The surface this nanobody covers on its target, an N-acetyltransferase from Bacillota, takes in a helix near the N-terminus, two strands with the short loop between them, and a phenylalanine from a later helix. It mixes lysines with hydrophobic side chains and accessible backbone. All the structures and outcomes here are computed: plausible, but untested by experiment.

Target sequence: MLEELGEEKTKKILLTFSCPYNEDVEYFLHHKAIEFSKQQLSNTFLVVCSHKGLTAFIGYFTIADKVISLTGKHNFSNRLRSRISKFATYHSELKAYLVSAPLIGQLGKNYSNNFNTLISGDELLQIACDKIREAQRILGGKIVYLECEDTIHLKNFYERNGFYEFGKRLIEDDELNKGKYLIKMIKYLI

Starting nanobody: QVQLQESGGGLVQAGGSLRLSCAASGTLDSSHAVGWYRQAPGKERELVAGIDWLDTTKYADSVKSRFTISRDNAKNTVYLQMNSLKPEDTAVYYCAANILYISSPDYWGQGTQVTVSS

Co-folded model of the target and the binder:
């Protein structure tokens, strides 16, 4: 993104993004994505397609490298647990298994020009997972995770795409969302 | 803001060539999609060629293989090379721009006349 387009052009492109249904996704792209990329905190990927013979910017996602903690009370099948454990290391001070895994930190369709009709959320998520698989062919690993709001709609969306809940995190830094949880979800990539 | 100035129009015989230029000033750059439109007397304005923020190009079927759109970012100028001109290419040619996508251009030039004689 930044290296291919240059910073000035990238800023203008990112400002066209609109997501009225998720202010955090819009805010991140407008205000944080370039700086996070410059500091190597996460990478932002723009999703494009051909629409009426020209290039439409239809969505984006981010990938960051993180460490997650697995403490055990999950609805994982024995097969899934076995697959995940191959990548885990036990840390006695934390009393937890730790796994290095990519985070999908942001995922959003672009509502400008009704481009949101050109891609489904399922398709966008699959593109993000495919990009992670591409990176993992070099770096190793088979696991991806994300965090979502504790709503039935989002949980169903990620579960039908092969994600499983493995934890929760209390939101302490966001006064508007204080006292709410983010659901941590994990997927083994085939 | 964005100001667009076309040049390069004129009278040419059928089979000839012309190159139109669209010079831009203000904040227009390669993040903008730029299109060439034409309007013949009594007809609606039509998109002839476009170039977008990734330099993807599009052409009307009537001009494919004969016209080429290109962009020189150093000069902030978009060109339309028109070869093998036909009398039916006679029109006022406009350049137009919008950020990223040109389905409803925000900015228009004043137009330049192209006349192709038989």
């Amino acid at each position: 993104m930044l290296e291919e387009l240059g910073e000035e052009k990238t800023k203008k492109i990112l400002l066209t993004f609109s997501c009225p249904y998720n202010e955090d996704v819009e805010y991140f792209l407008h205000h944080k994505a370039i700086e996070f990329s410059k500091q190597q905190l996460s990478n932002t990927f723009l999703v494009v397609c051909s629409h009426k013979g020209l290039t439409a910017f239809i969505g984006y996602f981010t990938i960051a490298d993180k460490v997650i903690s697995l403490t055990g009370k999950h609805n994982f099948s024995n097969r899934l647990r076995s697959r995940i454990s191959k990548f885990a290391t036990y840390h006695s001070e934390l009393k937890a298994y730790l796994v290095s895994a990519p985070l999908i930190g942001q995922l959003g369709k672009n509502y400008s020009n009704n481009f949101n009709t050109l891609i489904s959320g399922d398709e966008l998520l699959q593109i993000a997972c495919d990009k992670i698989r591409e990176a993992q062919r070099i770096l190793g690993g088979k696991i991806v995770y994300l965090e979502c709001e504790d709503t039935i709609h989002l949980k169903n969306f990620y579960e039908r795409n092969g994600f499983y809940e493995f934890g929760k995190r209390l939101i302490e830094d966001d006064e508007l969302n204080k006292g709410k949880y983010l659901i941590k979800m994990i997927k083994y990539l085939i | 803001q964005v100001q667009l100035q076309e040049s390069g129009g004129g009278l040419v015989q059928a089979g000839g060539s012309l190159r139109l230029s669209c010079a831009a000033s203000g904040t227009l750059d390669s993040s903008h999609a730029v299109g060439w439109y034409r309007q013949a007397p009594g007809k609606e304005r039509e998109l002839v060629a476009g170039i977008d923020w990734l330099d993807t190009t599009k052409y009307a079927d009537s001009v494919k293989s004969r016209f080429t759109i290109s962009r020189d970012n150093a000069k902030n100028t978009v060109y339309l090379q028109m070869n093998s001109l036909k009398p039916e290419d006679t029109a006022v040619y406009y350049c137009a721009a919008n950020i990223l996508y040109i389905s409803s251009p925000d900015y228009w030039g004043q137009g330049t006349q192209v006349t192709v004689s038989s």

Numbering runs sequentially along each chain, not by an antibody scheme. At the outset, the binder's CDR1 lies against target Lys9 and Lys12, CDR2 follows target Lys52 to Thr55, and CDR3 reaches from target Ile13 and Thr16 across to Phe115. Every change is in the binder, and each variant is built on and compared with the current lead, initially this starting design.

The p.Asp52Ile/p.Ile99Ser variant lowers predicted affinity, and the model cannot place it reliably. In the lead, binder Asp52 rests on target Leu54 and hydrogen-bonds to both the backbone and side chain of target Thr55, while binder Ile99 lies against target Lys12 and Thr16. An isoleucine side chain cannot hydrogen-bond and serine offers little hydrophobic surface, so either change could be responsible.

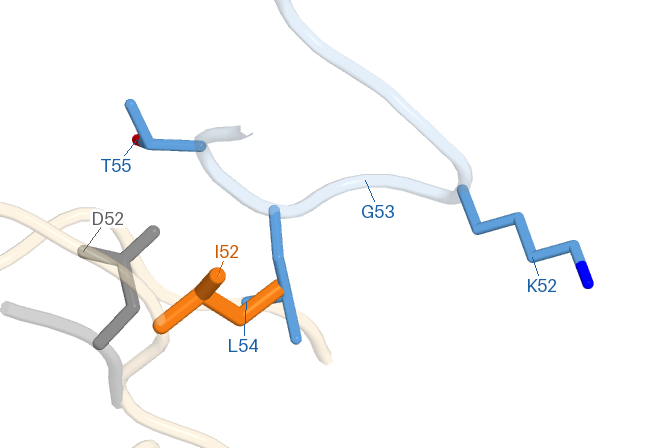
The p.Asp52Ile change, overlaid on the lead's pose near target Leu54 and Thr55, with the old side chain gray, the new one orange and target residues blue. Each close-up shows one of several predicted models, with close polar atoms joined by dashes; only those that persist from model to model count as bonds in the text.

For p.Tyr101His/p.Ser103Val, the computed effect on binding is favorable. Binder His101 keeps the tyrosine's hydrogen bond to the backbone of target His51 and its contacts with target Leu54 and Phe115, but trades packing on His51 for packing on Ala56. Binder Val103 brushes target His51 and Phe115, where serine made no lasting contact. A smaller ring may fit better, or the added hydrophobic surface may help. Both changes carry forward.

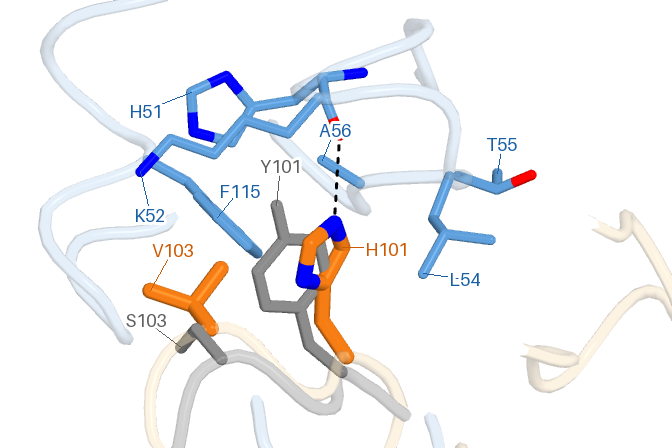
The p.Tyr101His/p.Ser103Val changes beside target His51, Leu54, Ala56 and Phe115.

Next to the current lead, p.Ser30Gly/p.Ser31Tyr is predicted to bind far worse, with no dependable binding mode. In the lead, binder Ser30 makes a backbone hydrogen bond to target Lys9, and binder Ser31 sits against target Lys12. Glycine could keep such a bond but may loosen the loop, while tyrosine may be too large to fit against the helix.

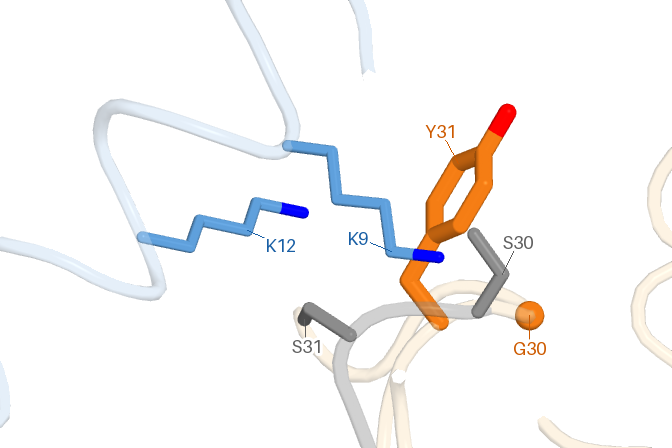
The p.Ser30Gly/p.Ser31Tyr changes, overlaid on the lead's pose near target Lys9 and Lys12.

In the model, p.Ser31Gly/p.Leu100Met appears to impair binding. Binder Met100 reaches the same target residues as leucine: Ile13, Thr16 and Phe57. Binder Gly31 gives up the contact with target Lys12, although neighboring Ser30 now leans on target Lys9. The lost side chain is the visible cost, but glycine and methionine both add flexibility, which could also matter.

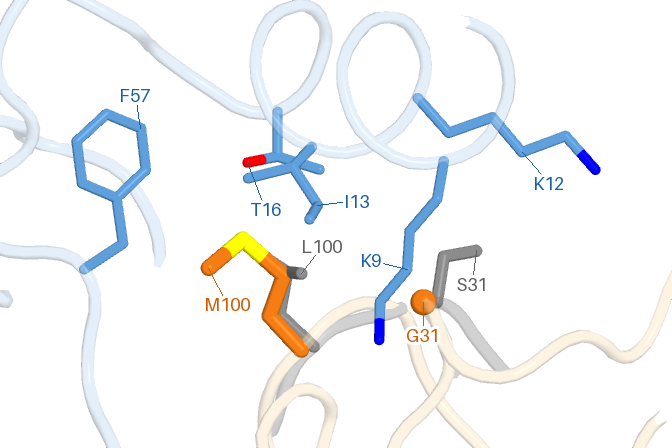
The p.Ser31Gly/p.Leu100Met changes with target Lys9, Lys12, Ile13, Thr16 and Phe57.

Adding p.His101Tyr/p.Val103Thr should, by prediction, make binding weaker. The restored binder Tyr101 settles differently, hydrogen-bonding to the backbone of target Phe57 instead of His51 and lying against target Thr55, Ala56 and Phe115. Binder Thr103 loses valine's light touch on target His51 and Phe115, and target Phe57 exchanges binder Leu100 for Trp53 as a packing partner. This supports the histidine and valine pair without showing which matters more.

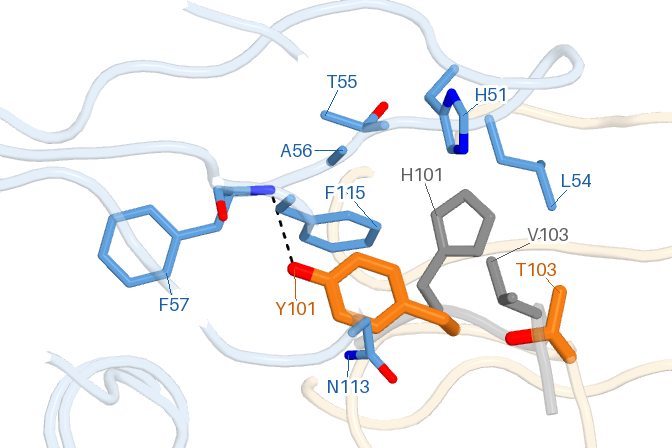
The p.His101Tyr/p.Val103Thr changes among target His51, Thr55, Ala56, Phe57 and Phe115.

With p.Asp52Asn/p.His101Leu in place, the modelled binder falls far short of the current lead, and its position becomes uncertain. Asparagine keeps the shape of binder Asp52 but removes the charge and swaps an acceptor for a donor, which may upset the bonds to target Thr55. Leucine has no polar atoms to take over from binder His101 at the backbone of target His51.

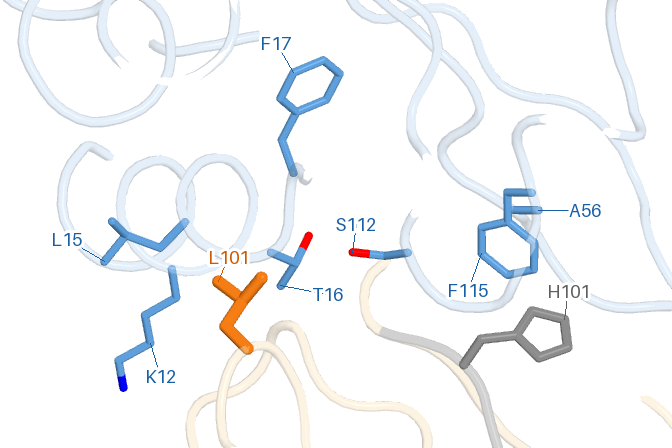
The p.His101Leu change, overlaid on the lead's pose near target Thr16, Ala56 and Phe115.

The combination p.Ser31Trp/p.Trp53Val/p.Ile102Val sharply lowers predicted affinity and yields no trustworthy complex. In the lead, binder Trp53 spans helix and strands, covering target Ile13, Val48 and Thr55 and hydrogen-bonding to Lys9 and the Thr55 backbone. Valine probably cannot fill that space. The variant also puts a bulky ring beside target Lys12 and trims binder Ile102 where it meets target Leu54, so the cause is unresolved.

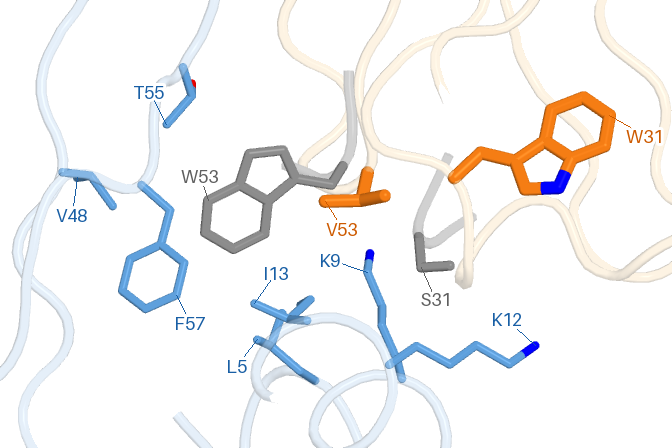
The p.Ser31Trp/p.Trp53Val changes, overlaid on the lead's pose near target Lys12, Ile13, Val48 and Thr55.

For p.Leu54Ser/p.Thr56Ser/p.Thr57Asn, the computed effect is strongly unfavorable, again without a settled placement. In the lead, binder Leu54 rests on target Thr55, binder Thr56 hydrogen-bonds to that same residue, and binder Thr57 grazes target Gly53 and Leu54. Serine retains a hydroxyl at position 56, so lost nonpolar surface or an altered CDR2 shape seems the likelier explanation.

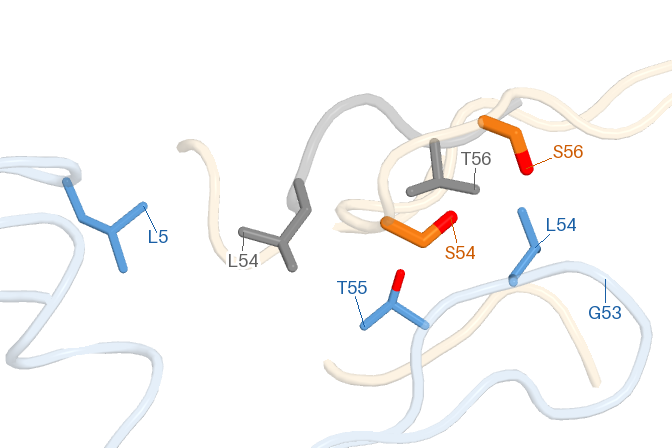
The p.Leu54Ser/p.Thr56Ser changes, overlaid on the lead's pose near target Gly53, Leu54 and Thr55.

Compared with the current lead, p.Trp53Asn/p.Val103Asn is expected to bind much worse, and no convincing complex emerges. Small amides replace the binder's tryptophan over target Ile13 and Val48 and its valine near target Phe115. Both sites are largely nonpolar. This second replacement of Trp53 suggests that the large ring matters, though neither variant tests it alone.

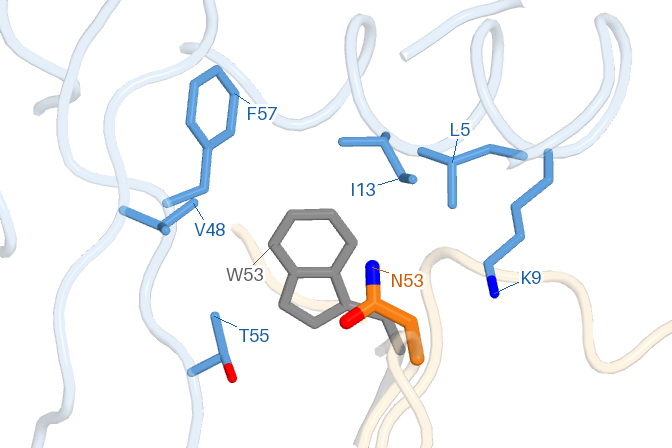
The p.Trp53Asn change, overlaid on the lead's pose near target Ile13, Val48 and Thr55.

In the calculation, p.Gly50Met/p.His101Ile appears to impair binding severely. Binder Met50 packs against target Leu54, which glycine only skimmed. Binder Ile101 also touches target Leu54, but loses the hydrogen bond to the His51 backbone and the contacts with Ala56 and Phe115. Extra packing on one leucine seems not to compensate, and the methionine may itself crowd the interface.

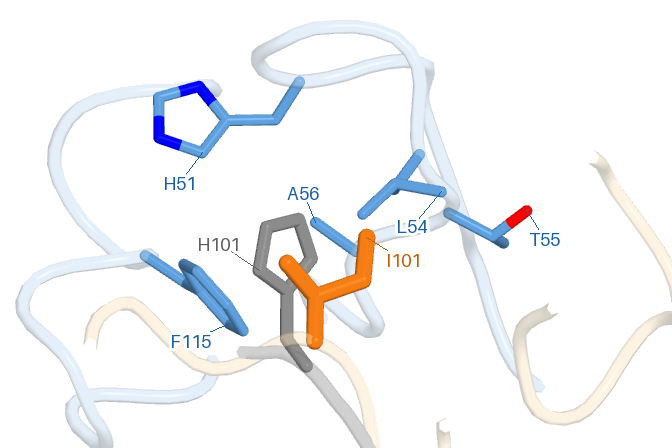
The p.His101Ile change beside target His51, Leu54, Ala56 and Phe115.

Introducing p.Ser31Thr/p.Leu100Tyr should make modelled binding weaker. Binder Thr31 extends serine's contact with target Lys12 to Lys9 and Ile13, while binder Tyr100 keeps only target Thr16, letting go of Ile13 and Phe57. Elsewhere, binder Ser30 picks up target Lys9, Trp53 picks up target Phe57, and His101 loses target Ala56. The likeliest reading is that tyrosine fits leucine's hydrophobic niche poorly.

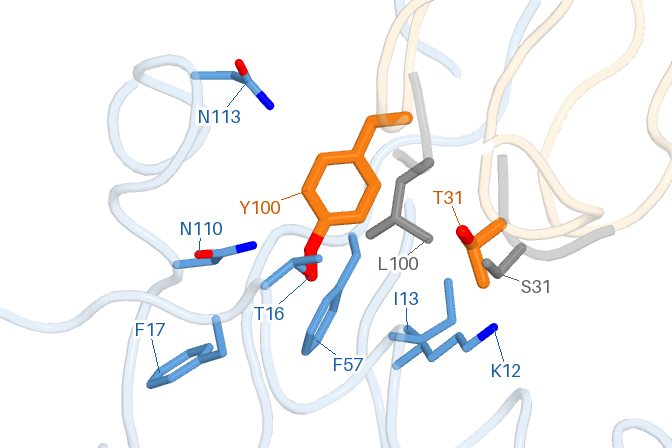
The p.Ser31Thr/p.Leu100Tyr changes with target Lys12, Ile13, Thr16 and Phe57.

With p.Leu54Val/p.Ile99Phe in place, the binder is predicted to underperform the current lead badly, and its docking is unreliable. In the lead, binder Leu54 contacts target Thr55 and binder Ile99 contacts target Thr16. Both replacements stay hydrophobic, which points to shape: valine may be too short, or phenylalanine too broad to lie against the helix.

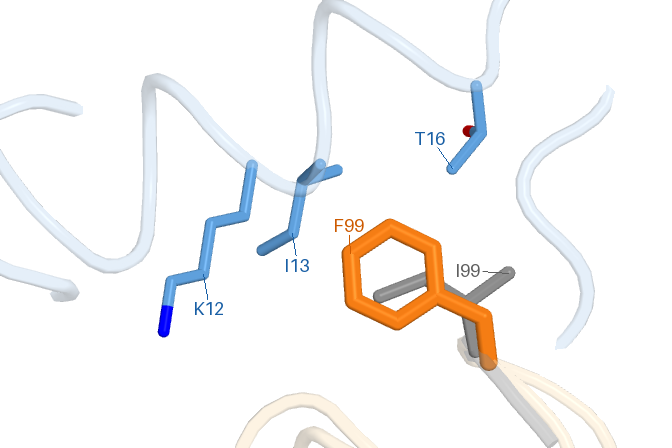
The p.Ile99Phe change beside target Lys12, Ile13 and Thr16.

The p.Asp52Asn/p.Leu100Phe variant greatly lowers computed affinity and leaves the binding mode in doubt. It again alters the binder carboxylate facing target Thr55, and it puts a rigid ring where binder Leu100 fits among target Ile13, Thr16 and Phe57. All three variants lacking Asp52 have lost a reliable placement, which is suggestive, although each carries a second change.

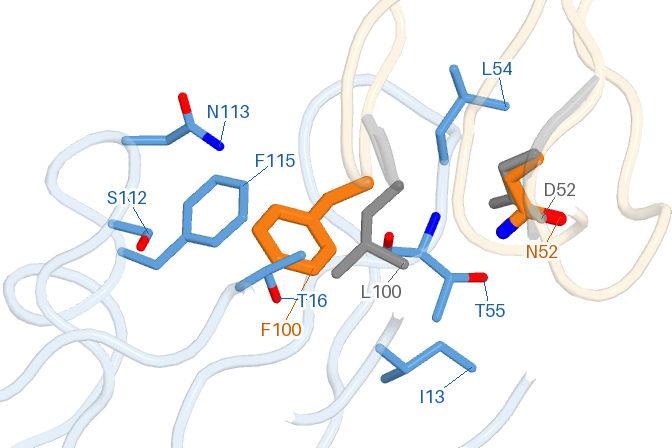
The p.Asp52Asn/p.Leu100Phe changes, overlaid on the lead's pose near target Ile13, Thr16, Leu54 and Thr55.

For p.Leu28Ile/p.Ser31Thr/p.Lys58Asn, the predicted effect is favorable. Binder residue 28 makes no stable target contact before or after. Binder Thr31 touches target Lys9 as well as Lys12, though Asp29 stops packing on that Lys12 and Ser30 loses its backbone bond to that Lys9. Binder Asn58 preserves lysine's hydrogen bond to the target Lys52 backbone and its contacts with target Gly53 and Leu54. Threonine's extra methyl may help, as may removing a positive charge near a target lysine. All three changes carry forward, and Thr31's presence here makes Tyr100 the likelier liability in their earlier pairing.

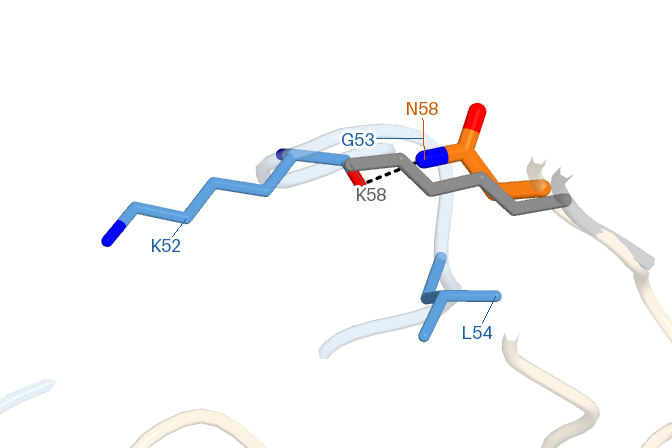
The p.Lys58Asn change beside target Lys52, Gly53 and Leu54.

Against the current lead, p.Thr56Val/p.Ile102Leu is predicted to bind better. Binder Val56 gives up threonine's hydrogen bond to target Thr55 and its packing on Leu54, only skirting target Gly53 to Thr55. Binder Leu102 rests on target Leu54, as isoleucine did. The contacts do not explain the gain, though the hydroxyl at position 56 is apparently dispensable. Both changes are kept.

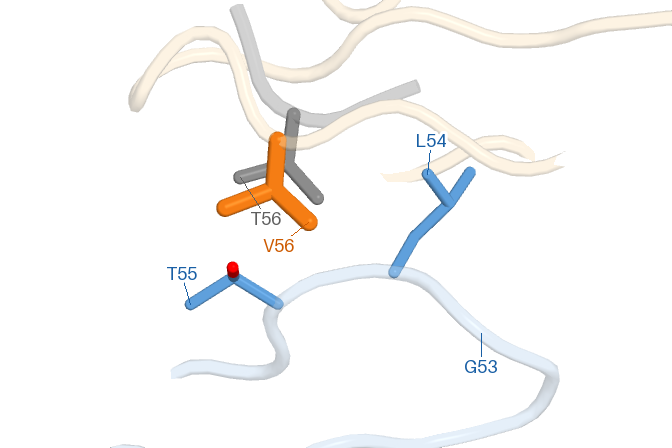
The p.Thr56Val change beside target Gly53, Leu54 and Thr55.

That variant is the best of the run, with a confidently modelled interface and predicted binding far better than the start. It carries p.Leu28Ile/p.Ser31Thr/p.Thr56Val/p.Lys58Asn/p.Tyr101His/p.Ile102Leu/p.Ser103Val.

Final nanobody: QVQLQESGGGLVQAGGSLRLSCAASGTIDSTHAVGWYRQAPGKERELVAGIDWLDVTNYADSVKSRFTISRDNAKNTVYLQMNSLKPEDTAVYYCAANILHLVSPDYWGQGTQVTVSS

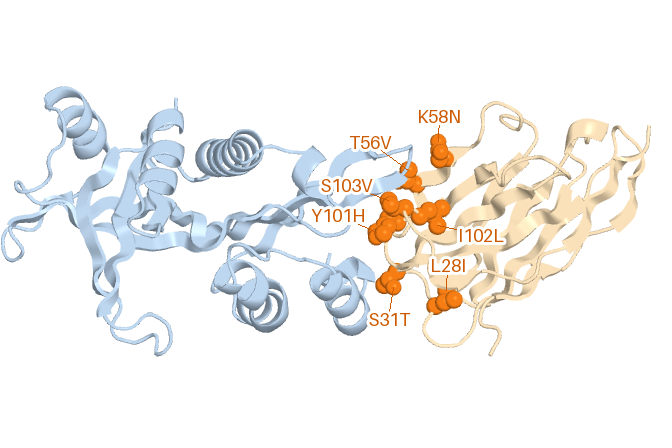
The whole final complex, with the target pale blue, the binder pale orange and side chains that differ from the start as orange spheres.

Since no change is tested alone, what this target wants is an inference from combinations. Along its strands and loop, the predictions favor binder Asp52 hydrogen-bonding to target Thr55, the large ring of Trp53 bridging to target Ile13, and leucines at 54 and 102 against target Thr55 and Leu54, respectively. A neutral asparagine at binder position 58 suffices to bond to the target Lys52 backbone.

Along the helix, they favor a small, polar CDR1: binder Thr27 hydrogen-bonding through its backbone to target Lys12, Asp29 forming a salt bridge with that lysine, and Ser30 and Thr31 meeting target Lys9. Beside these belong branched aliphatic side chains, binder Ile99 and Leu100, over target Thr16. Target Phe115 is best served by binder His101 and Val103, although the histidine's earlier hydrogen bond is absent from the final model.

The predictions argue against aromatic rings at binder positions 31, 99 and 100, glycine at 31, aliphatic side chains at 101, replacing Asp52, and shrinking Trp53 or Leu54. Every predicted gain comes from modest changes in size or polarity around those anchors.